# Minibinder variants against S-adenosylmethionine decarboxylase

The target is S-adenosylmethionine decarboxylase.

Target sequence: MPYGKELILDIHKCDTTTFNRKSLKKYFVKICKLIDMERAKLCWWDDHGVPEDEKQTFAHTKGTTAVQFILTSNITIHTLDILKNVYINIFSCKEFDEIAAEKFTKEWFKGEVVNSLTINRI

Starting binder sequence: GEPSVVTLLVDLLLAMDEVESPADDEDEDEGADGEGGQPLTPAADAYITSLIAQLTARLAAAGPQSRDGRLFSRPLRKTARRLERVRRRQAAN

The predicted pose of the binder on its target:
Amino acid sequence: MPYGKELILDIHKCDTTTFNRKSLKKYFVKICKLIDMERAKLCWWDDHGVPEDEKQTFAHTKGTTAVQFILTSNITIHTLDILKNVYINIFSCKEFDEIAAEKFTKEWFKGEVVNSLTINRI
Amino acid sequence: GEPSVVTLLVDLLLAMDEVESPADDEDEDEGADGEGGQPLTPAADAYITSLIAQLTARLAAAGPQSRDGRLFSRPLRKTARRLERVRRRQAAN
């Protein structure tokens, strides 16, 4: 029996109005209700509170990174404002429906899923 | 054909997102920054109630030990409780 599994999603052509902290907080709350996960700390890395001349400007780095800790592992997200891409990992030792998680995530960010992979964590 | 259990549940949670507020959710984090919900109109209530009924019937037919029963019964029960909280909040106003 594997320890758990991880869903990896790459979504392109997203609605970038969903790439802010308010929307991402709501996403973490709702995805955890969908897959029945208990949320813990939420940590951010972005330009919030960063002086304007120190903010990211490059397509590959301008965005928001967040980690939603859950009792059974974590959910990570990395949005890119210029590329309109989001990169998501859902890792848990508790079973969850990756098809439901993918559909909800796609509907939330209103993009095109270009990569979807589920791996066992041994 | 008929929508899958996955489709019904995702549609249900998106519809609930439109009408619930942080106060309707026992599990909401302290300090969560959520907008107040849209009013639960009779049409929205009927739609959400229909999704819950369809899901309930599908999970009953699949059985509690089925994959769908094990994965989705608890989320469905919790969502139904949140709908009831929305109804009570709106009736109190």

All structures and binding effects described here are computed predictions, and only experiments could confirm them.

1. With the starting binder as the template, the first variant swaps Thr7 to Ser in helix 1, where the threonine rests against target Lys103. The result is a predicted loss, and the template stays. The variant has no reliably modelled pose. Serine keeps the hydroxyl but lacks the methyl group, which may supply useful contact with the lysine's hydrocarbon stem.

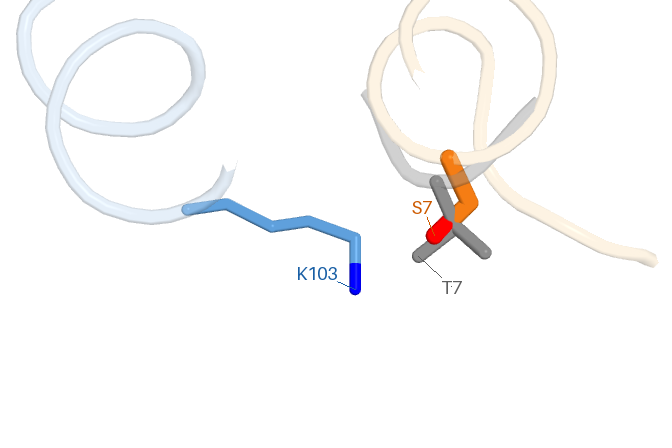
Thr7 to Ser beside target Lys103, with the old side chain in gray, the new one in orange and the target in blue. Dashes in these pictures mark polar contacts in a single prediction; the discussion ignores those that don't recur across predictions.

2. Ala32 to Glu puts a charge on a binder loop residue that has no steady contact with the target. The variant scores level with the template and is not kept. Glutamate finds no lasting partner either, which probably explains why its charge matters so little.

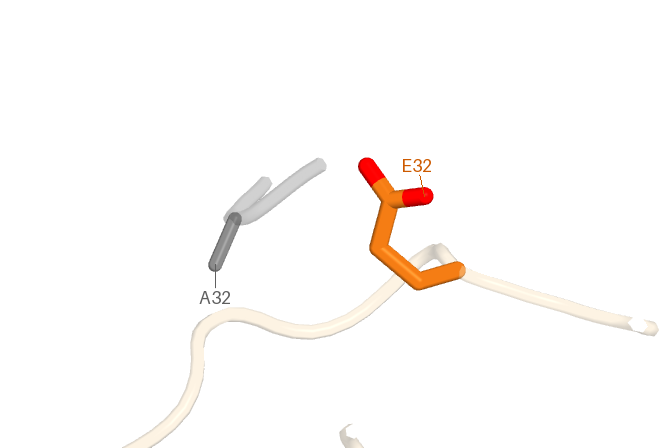
Ala32 to Glu, with the old binder laid onto the new pose and no target residue near enough to draw.

3. Asp17 to Ala changes a helix 1 residue that forms salt bridges with target Lys26 and Lys30 and lies against Lys30 and Trp108. The modelled interface improves greatly, and this variant becomes the template. Ala17 still touches Lys30 and makes a backbone hydrogen bond to Lys26. Binder Val10 gains contact with target Ala100 and binder Leu13 with target Phe104, while binder Phe72 loses Ala100. A small, helix-favoring side chain probably lets helix 1 seat better, outweighing salt bridges that require a carboxylate to shed some of its water.

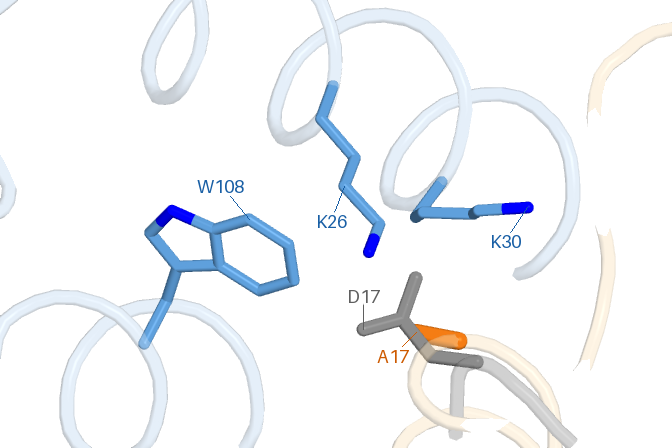
Asp17 to Ala, with target Lys26, Lys30 and Trp108.

4. Ala17 to Gln lengthens the same binder residue, which now touches target Lys30 and hydrogen-bonds to Lys26 through the backbone. A large predicted loss follows, so alanine stays. No dependable pose emerges, but the fact that both glutamine and aspartate trail alanine suggests that limited room matters here, whatever the charge.

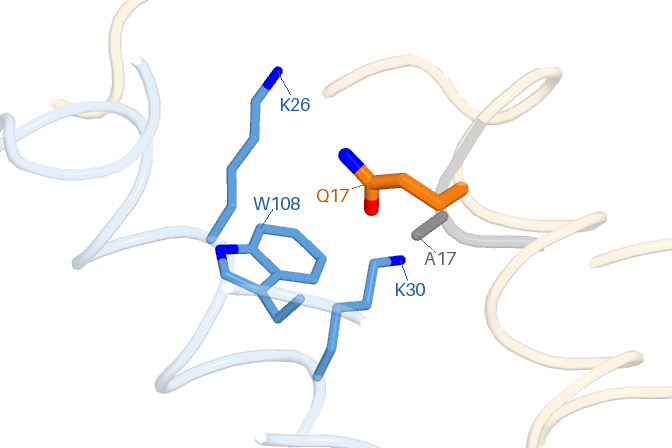
Ala17 to Gln, with target Lys26, Lys30 and Trp108.

5. In helix 3, Arg67 to Asn replaces a residue that forms salt bridges with target Glu95 and Asp97 while sitting near the like charge of Lys5. This variant scores below the template and is set aside. Asn67 holds no steady contact, and binder Leu13 loses its contact with target Leu34. The short, neutral amide apparently cannot stand in for arginine at this acidic target loop.

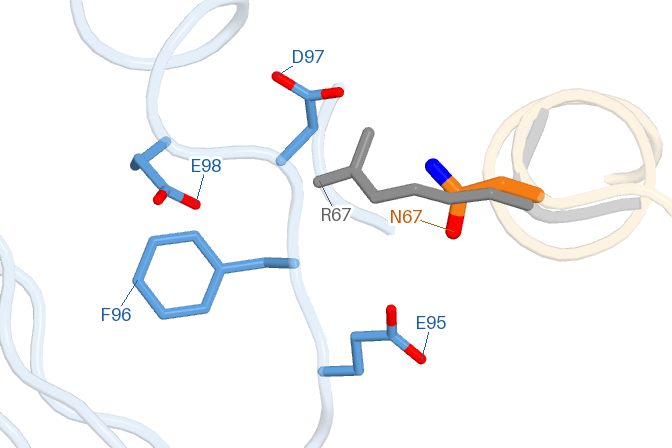
Arg67 to Asn, with target Glu95, Phe96, Asp97 and Glu98.

6. Phe72 to Asn exchanges a helix 3 ring that lies against target Asp97 for a small amide. The modelled interface deteriorates sharply, and the swap is dropped. Asn72 does hydrogen-bond to Asp97, but that bond seems a poor substitute for the broad packing surface of the ring.

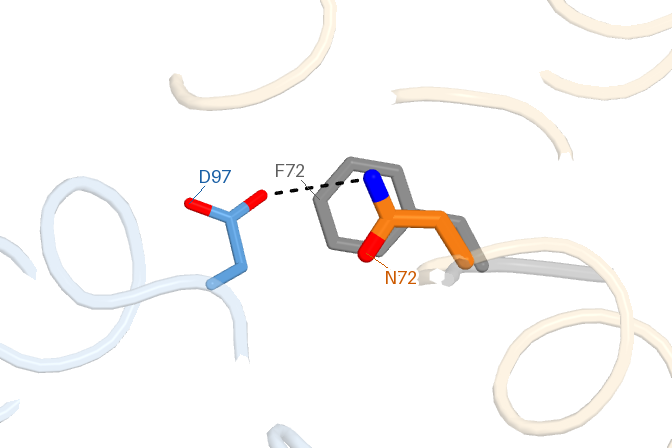
Phe72 to Asn beside target Asp97.

7. Val10 to Trp enlarges a helix 1 residue nestled among target Leu34, Ala100, Lys103 and Phe104. The variant scores far below the template, which keeps valine. It cannot be placed on the target with confidence, most likely because an indole is too large for the hollow that valine occupies.

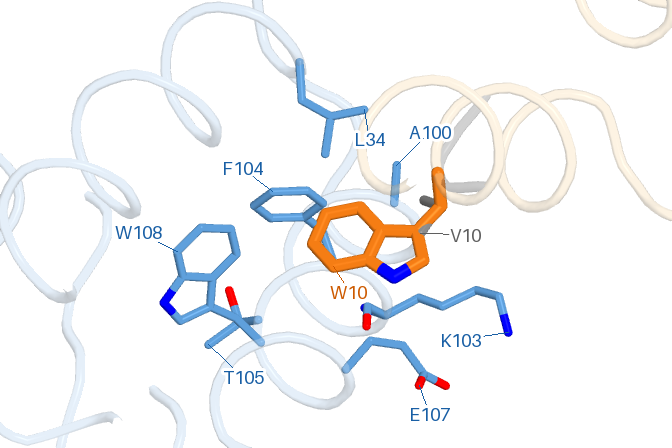
Val10 to Trp, laid onto the earlier design's pose, with target Leu34, Ala100, Lys103, Phe104 and nearby residues.

8. Ala32 to Tyr returns to the binder loop position where alanine has no steady target partner. Predicted binding is essentially unchanged, and so the template stands. The tyrosine lies against target Lys25, Lys26 and Val29, yet these added contacts bring no benefit. The cost of holding a flexible loop in place may offset them.

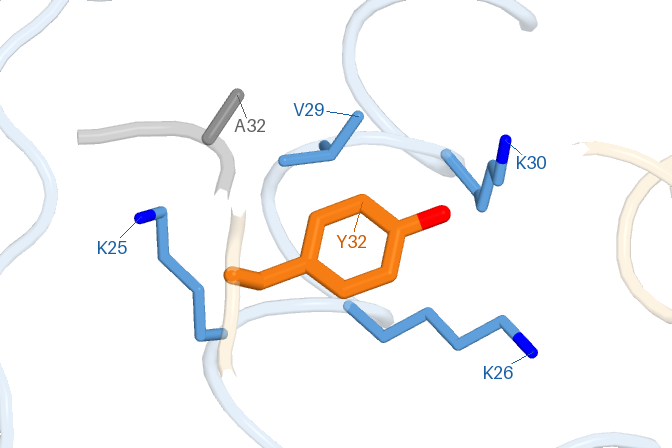
Ala32 to Tyr, with the old binder laid onto the new pose, beside target Lys25, Lys26, Val29 and Lys30.

9. Thr7 to Asp places an acid where the binder's threonine leans on target Lys103. There is neither a predicted gain nor a loss, and threonine is retained. Asp7 forms a salt bridge with that lysine. Taken with the serine variant, this suggests that either packing or charge pairing can serve here, whereas a small hydroxyl side chain offers too little of either.

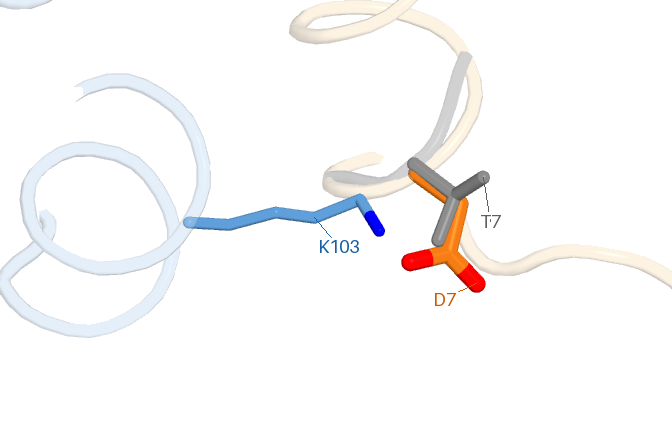
Thr7 to Asp beside target Lys103.

10. Pro75 to Leu alters a helix 3 residue that sits against target Asp36. The predicted loss is large, and proline stays. Leu75 touches target Lys33 and Leu34 instead, and binder Asp25 gains a salt bridge to target Lys30. Meanwhile binder Val10 loses target Ala100, binder Ala17 loses target Lys30, and the salt bridge from binder Glu28 to target Arg39 disappears. Such scattered changes suggest that leucine shifts the binder's seating, through its bulk or an altered backbone shape.

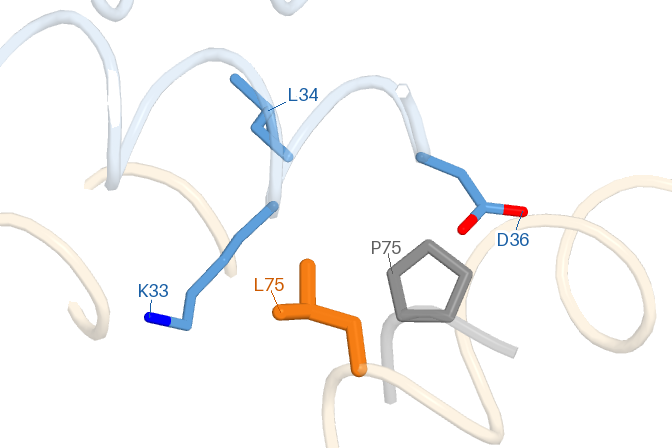
Pro75 to Leu, with target Lys33, Leu34 and Asp36.

11. Leu13 to Ile moves the branch point of a helix 1 side chain that contacts target Leu34 and Phe104. The variant scores above the template and takes its place. Ile13 keeps both contacts and also reaches target Lys30. Since size and hydrophobicity hardly change, a closer match in shape is the likely reason.

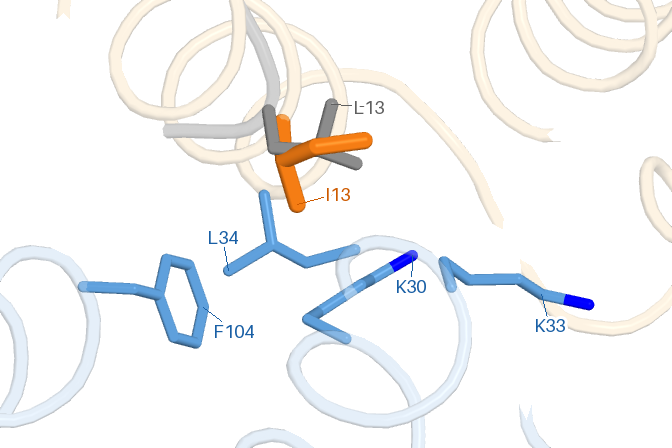
Leu13 to Ile, with target Lys30, Lys33, Leu34 and Phe104.

12. Phe72 to Asn is repeated on the template carrying Ile13, where the binder's ring still rests on target Asp97. Again the predicted loss is large and the swap is discarded. This time no trustworthy pose is obtained. The same outcome on two templates supports the idea that this position needs the ring's bulk or hydrophobic surface.

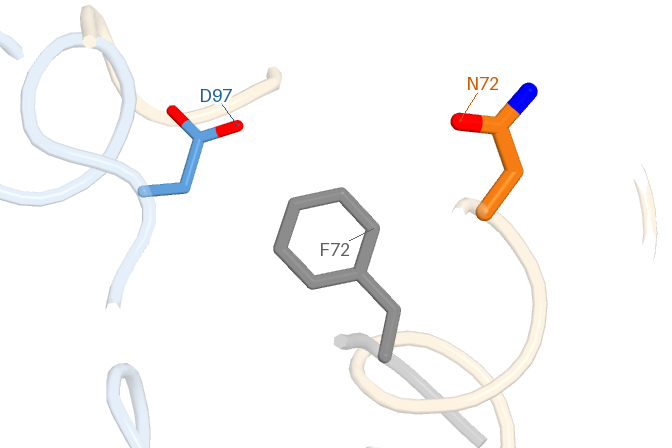
Phe72 to Asn, laid onto the earlier design's pose, beside target Asp97.

13. Val6 to Trp puts a large aromatic group early in helix 1, where valine touches target Ile99 and Ala100. The modelled interface deteriorates markedly, so valine remains. Trp6 keeps those partners and adds target Lys103, while binder Thr7 loses that lysine and binder Arg67 gains a salt bridge to target Glu95. The indole may crowd its neighbor and disturb the fit of the helix, though the contacts alone do not explain so large a loss.

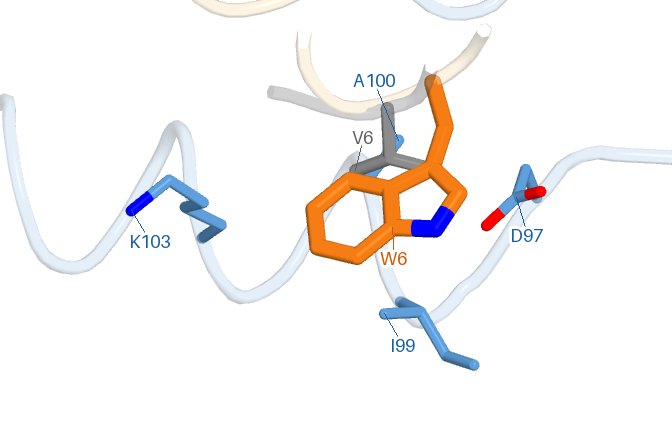
Val6 to Trp, with target Asp97, Ile99, Ala100 and Lys103.

14. Ala60 to Glu changes a helix 2 residue with no persistent target contact. The variant scores about the same as the template and is not carried forward. Glu60 also stays clear of the target, so the position probably lies outside the interface.

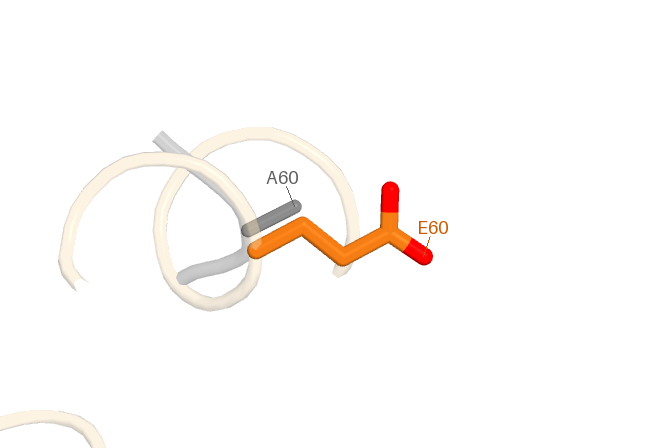
Ala60 to Glu, with no target residue close enough to draw.

15. Arg67 to Gly removes the binder side chain that, in this template, pairs with target Asp97 and lies near target Lys5. The variant falls far below the template in predicted binding, and arginine stays. Gly67 makes no steady contact. As with asparagine, the lost charge pairing is a likely cause, and glycine's flexibility may also loosen helix 3.

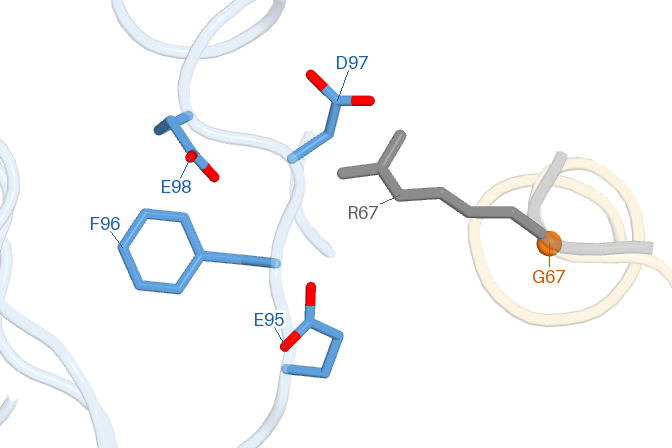
Arg67 to Gly, with target Glu95, Phe96, Asp97 and Glu98.

16. Glu30 to Asp shortens a binder loop residue that lies along target Lys25 and forms a salt bridge with it. The prediction hardly moves, and the template is retained. Asp30 has no lasting target contact, which implies that this salt bridge contributes little, as is common for exposed pairs on mobile loops.

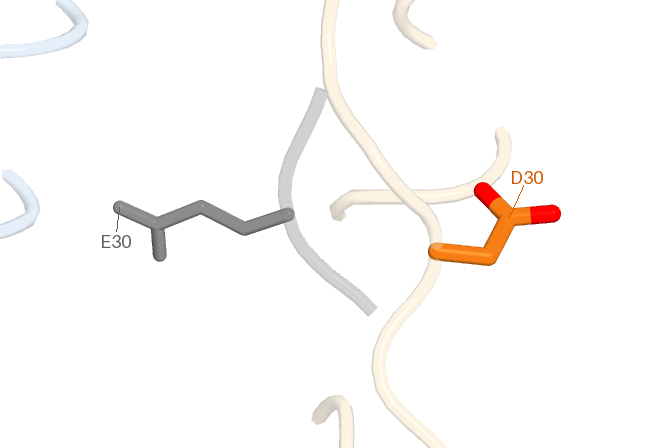
Glu30 to Asp, with the old binder laid onto the new pose and no target residue near enough to draw.

17. Leu9 to Met gives an unbranched side chain to a helix 1 position that touches target Leu34. The swap brings a predicted gain and enters the template. Met9 keeps the Leu34 contact, binder Phe72 regains target Ala100, and binder Asp68 comes near the like charge of target Asp97. Flexible methionine may let helices 1 and 3 settle better on the target, although its own contacts do not reveal why.

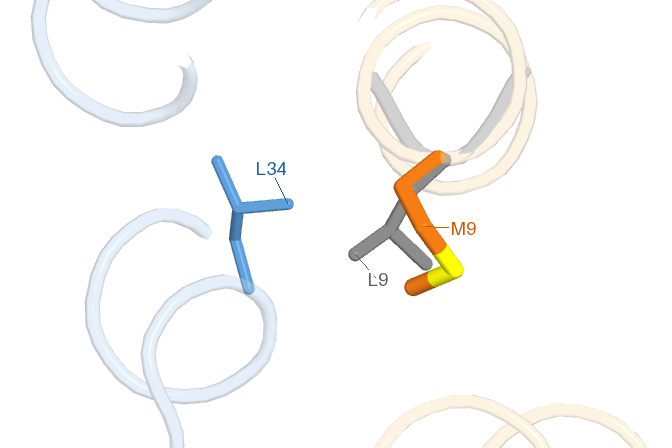
Leu9 to Met beside target Leu34.

18. Arg74 to His replaces a helix 3 residue that both rests on target Asp36 and forms a salt bridge with it. This variant scores on a par with the template, which keeps arginine. His74 still lies against Asp36 and hydrogen-bonds to it, apparently an adequate substitute for the charge pair.

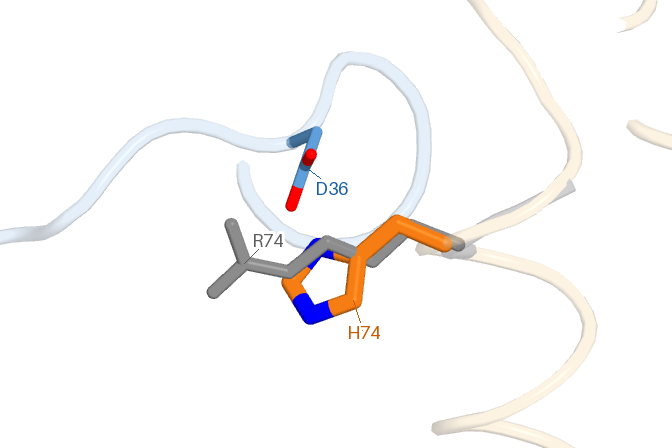
Arg74 to His beside target Asp36.

The best design of the series is variant 17, which combines Asp17 to Ala, Leu13 to Ile and Leu9 to Met. It scores far above the starting binder, and its interface is predicted with confidence.

Final binder sequence: GEPSVVTLMVDLILAMAEVESPADDEDEDEGADGEGGQPLTPAADAYITSLIAQLTARLAAAGPQSRDGRLFSRPLRKTARRLERVRRRQAAN

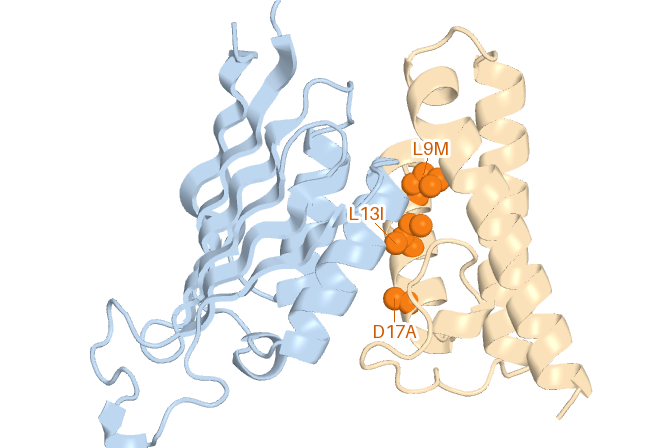
The final complex, with the target in pale blue, the binder in pale orange and the side chains that differ from the start as orange spheres.

For this target, the predictions favor a helix 1 face of small to medium nonpolar side chains. Binder Val6, Met9, Val10, Ile13 and Leu14 cover the target patch around Leu34, Ile99, Ala100 and Phe104. Methionine at binder position 9 and isoleucine at 13 are each preferred to leucine. Alanine is strongly preferred at 17, even though target Lys26 and Lys30 offer charged partners there. At binder position 7, threonine and aspartate serve about equally against target Lys103.

On helix 3, the predictions favor a long, positive Arg67 facing the acidic target loop around Asp97, an aromatic Phe72 against target Asp97 and Ala100, and a compact Pro75 beside target Asp36. Binder position 74 can engage that aspartate with either arginine or histidine. The swaps at binder positions 30, 32 and 60 make little predicted difference.

The binder changes that the predictions disfavor are tryptophan at 6 or 10, serine at 7, aspartate or glutamine at 17, asparagine or glycine at 67, asparagine at 72 and leucine at 75. Across these variants, a close fit on the target's nonpolar patch appears to count for more than extra bulk or added loop contacts.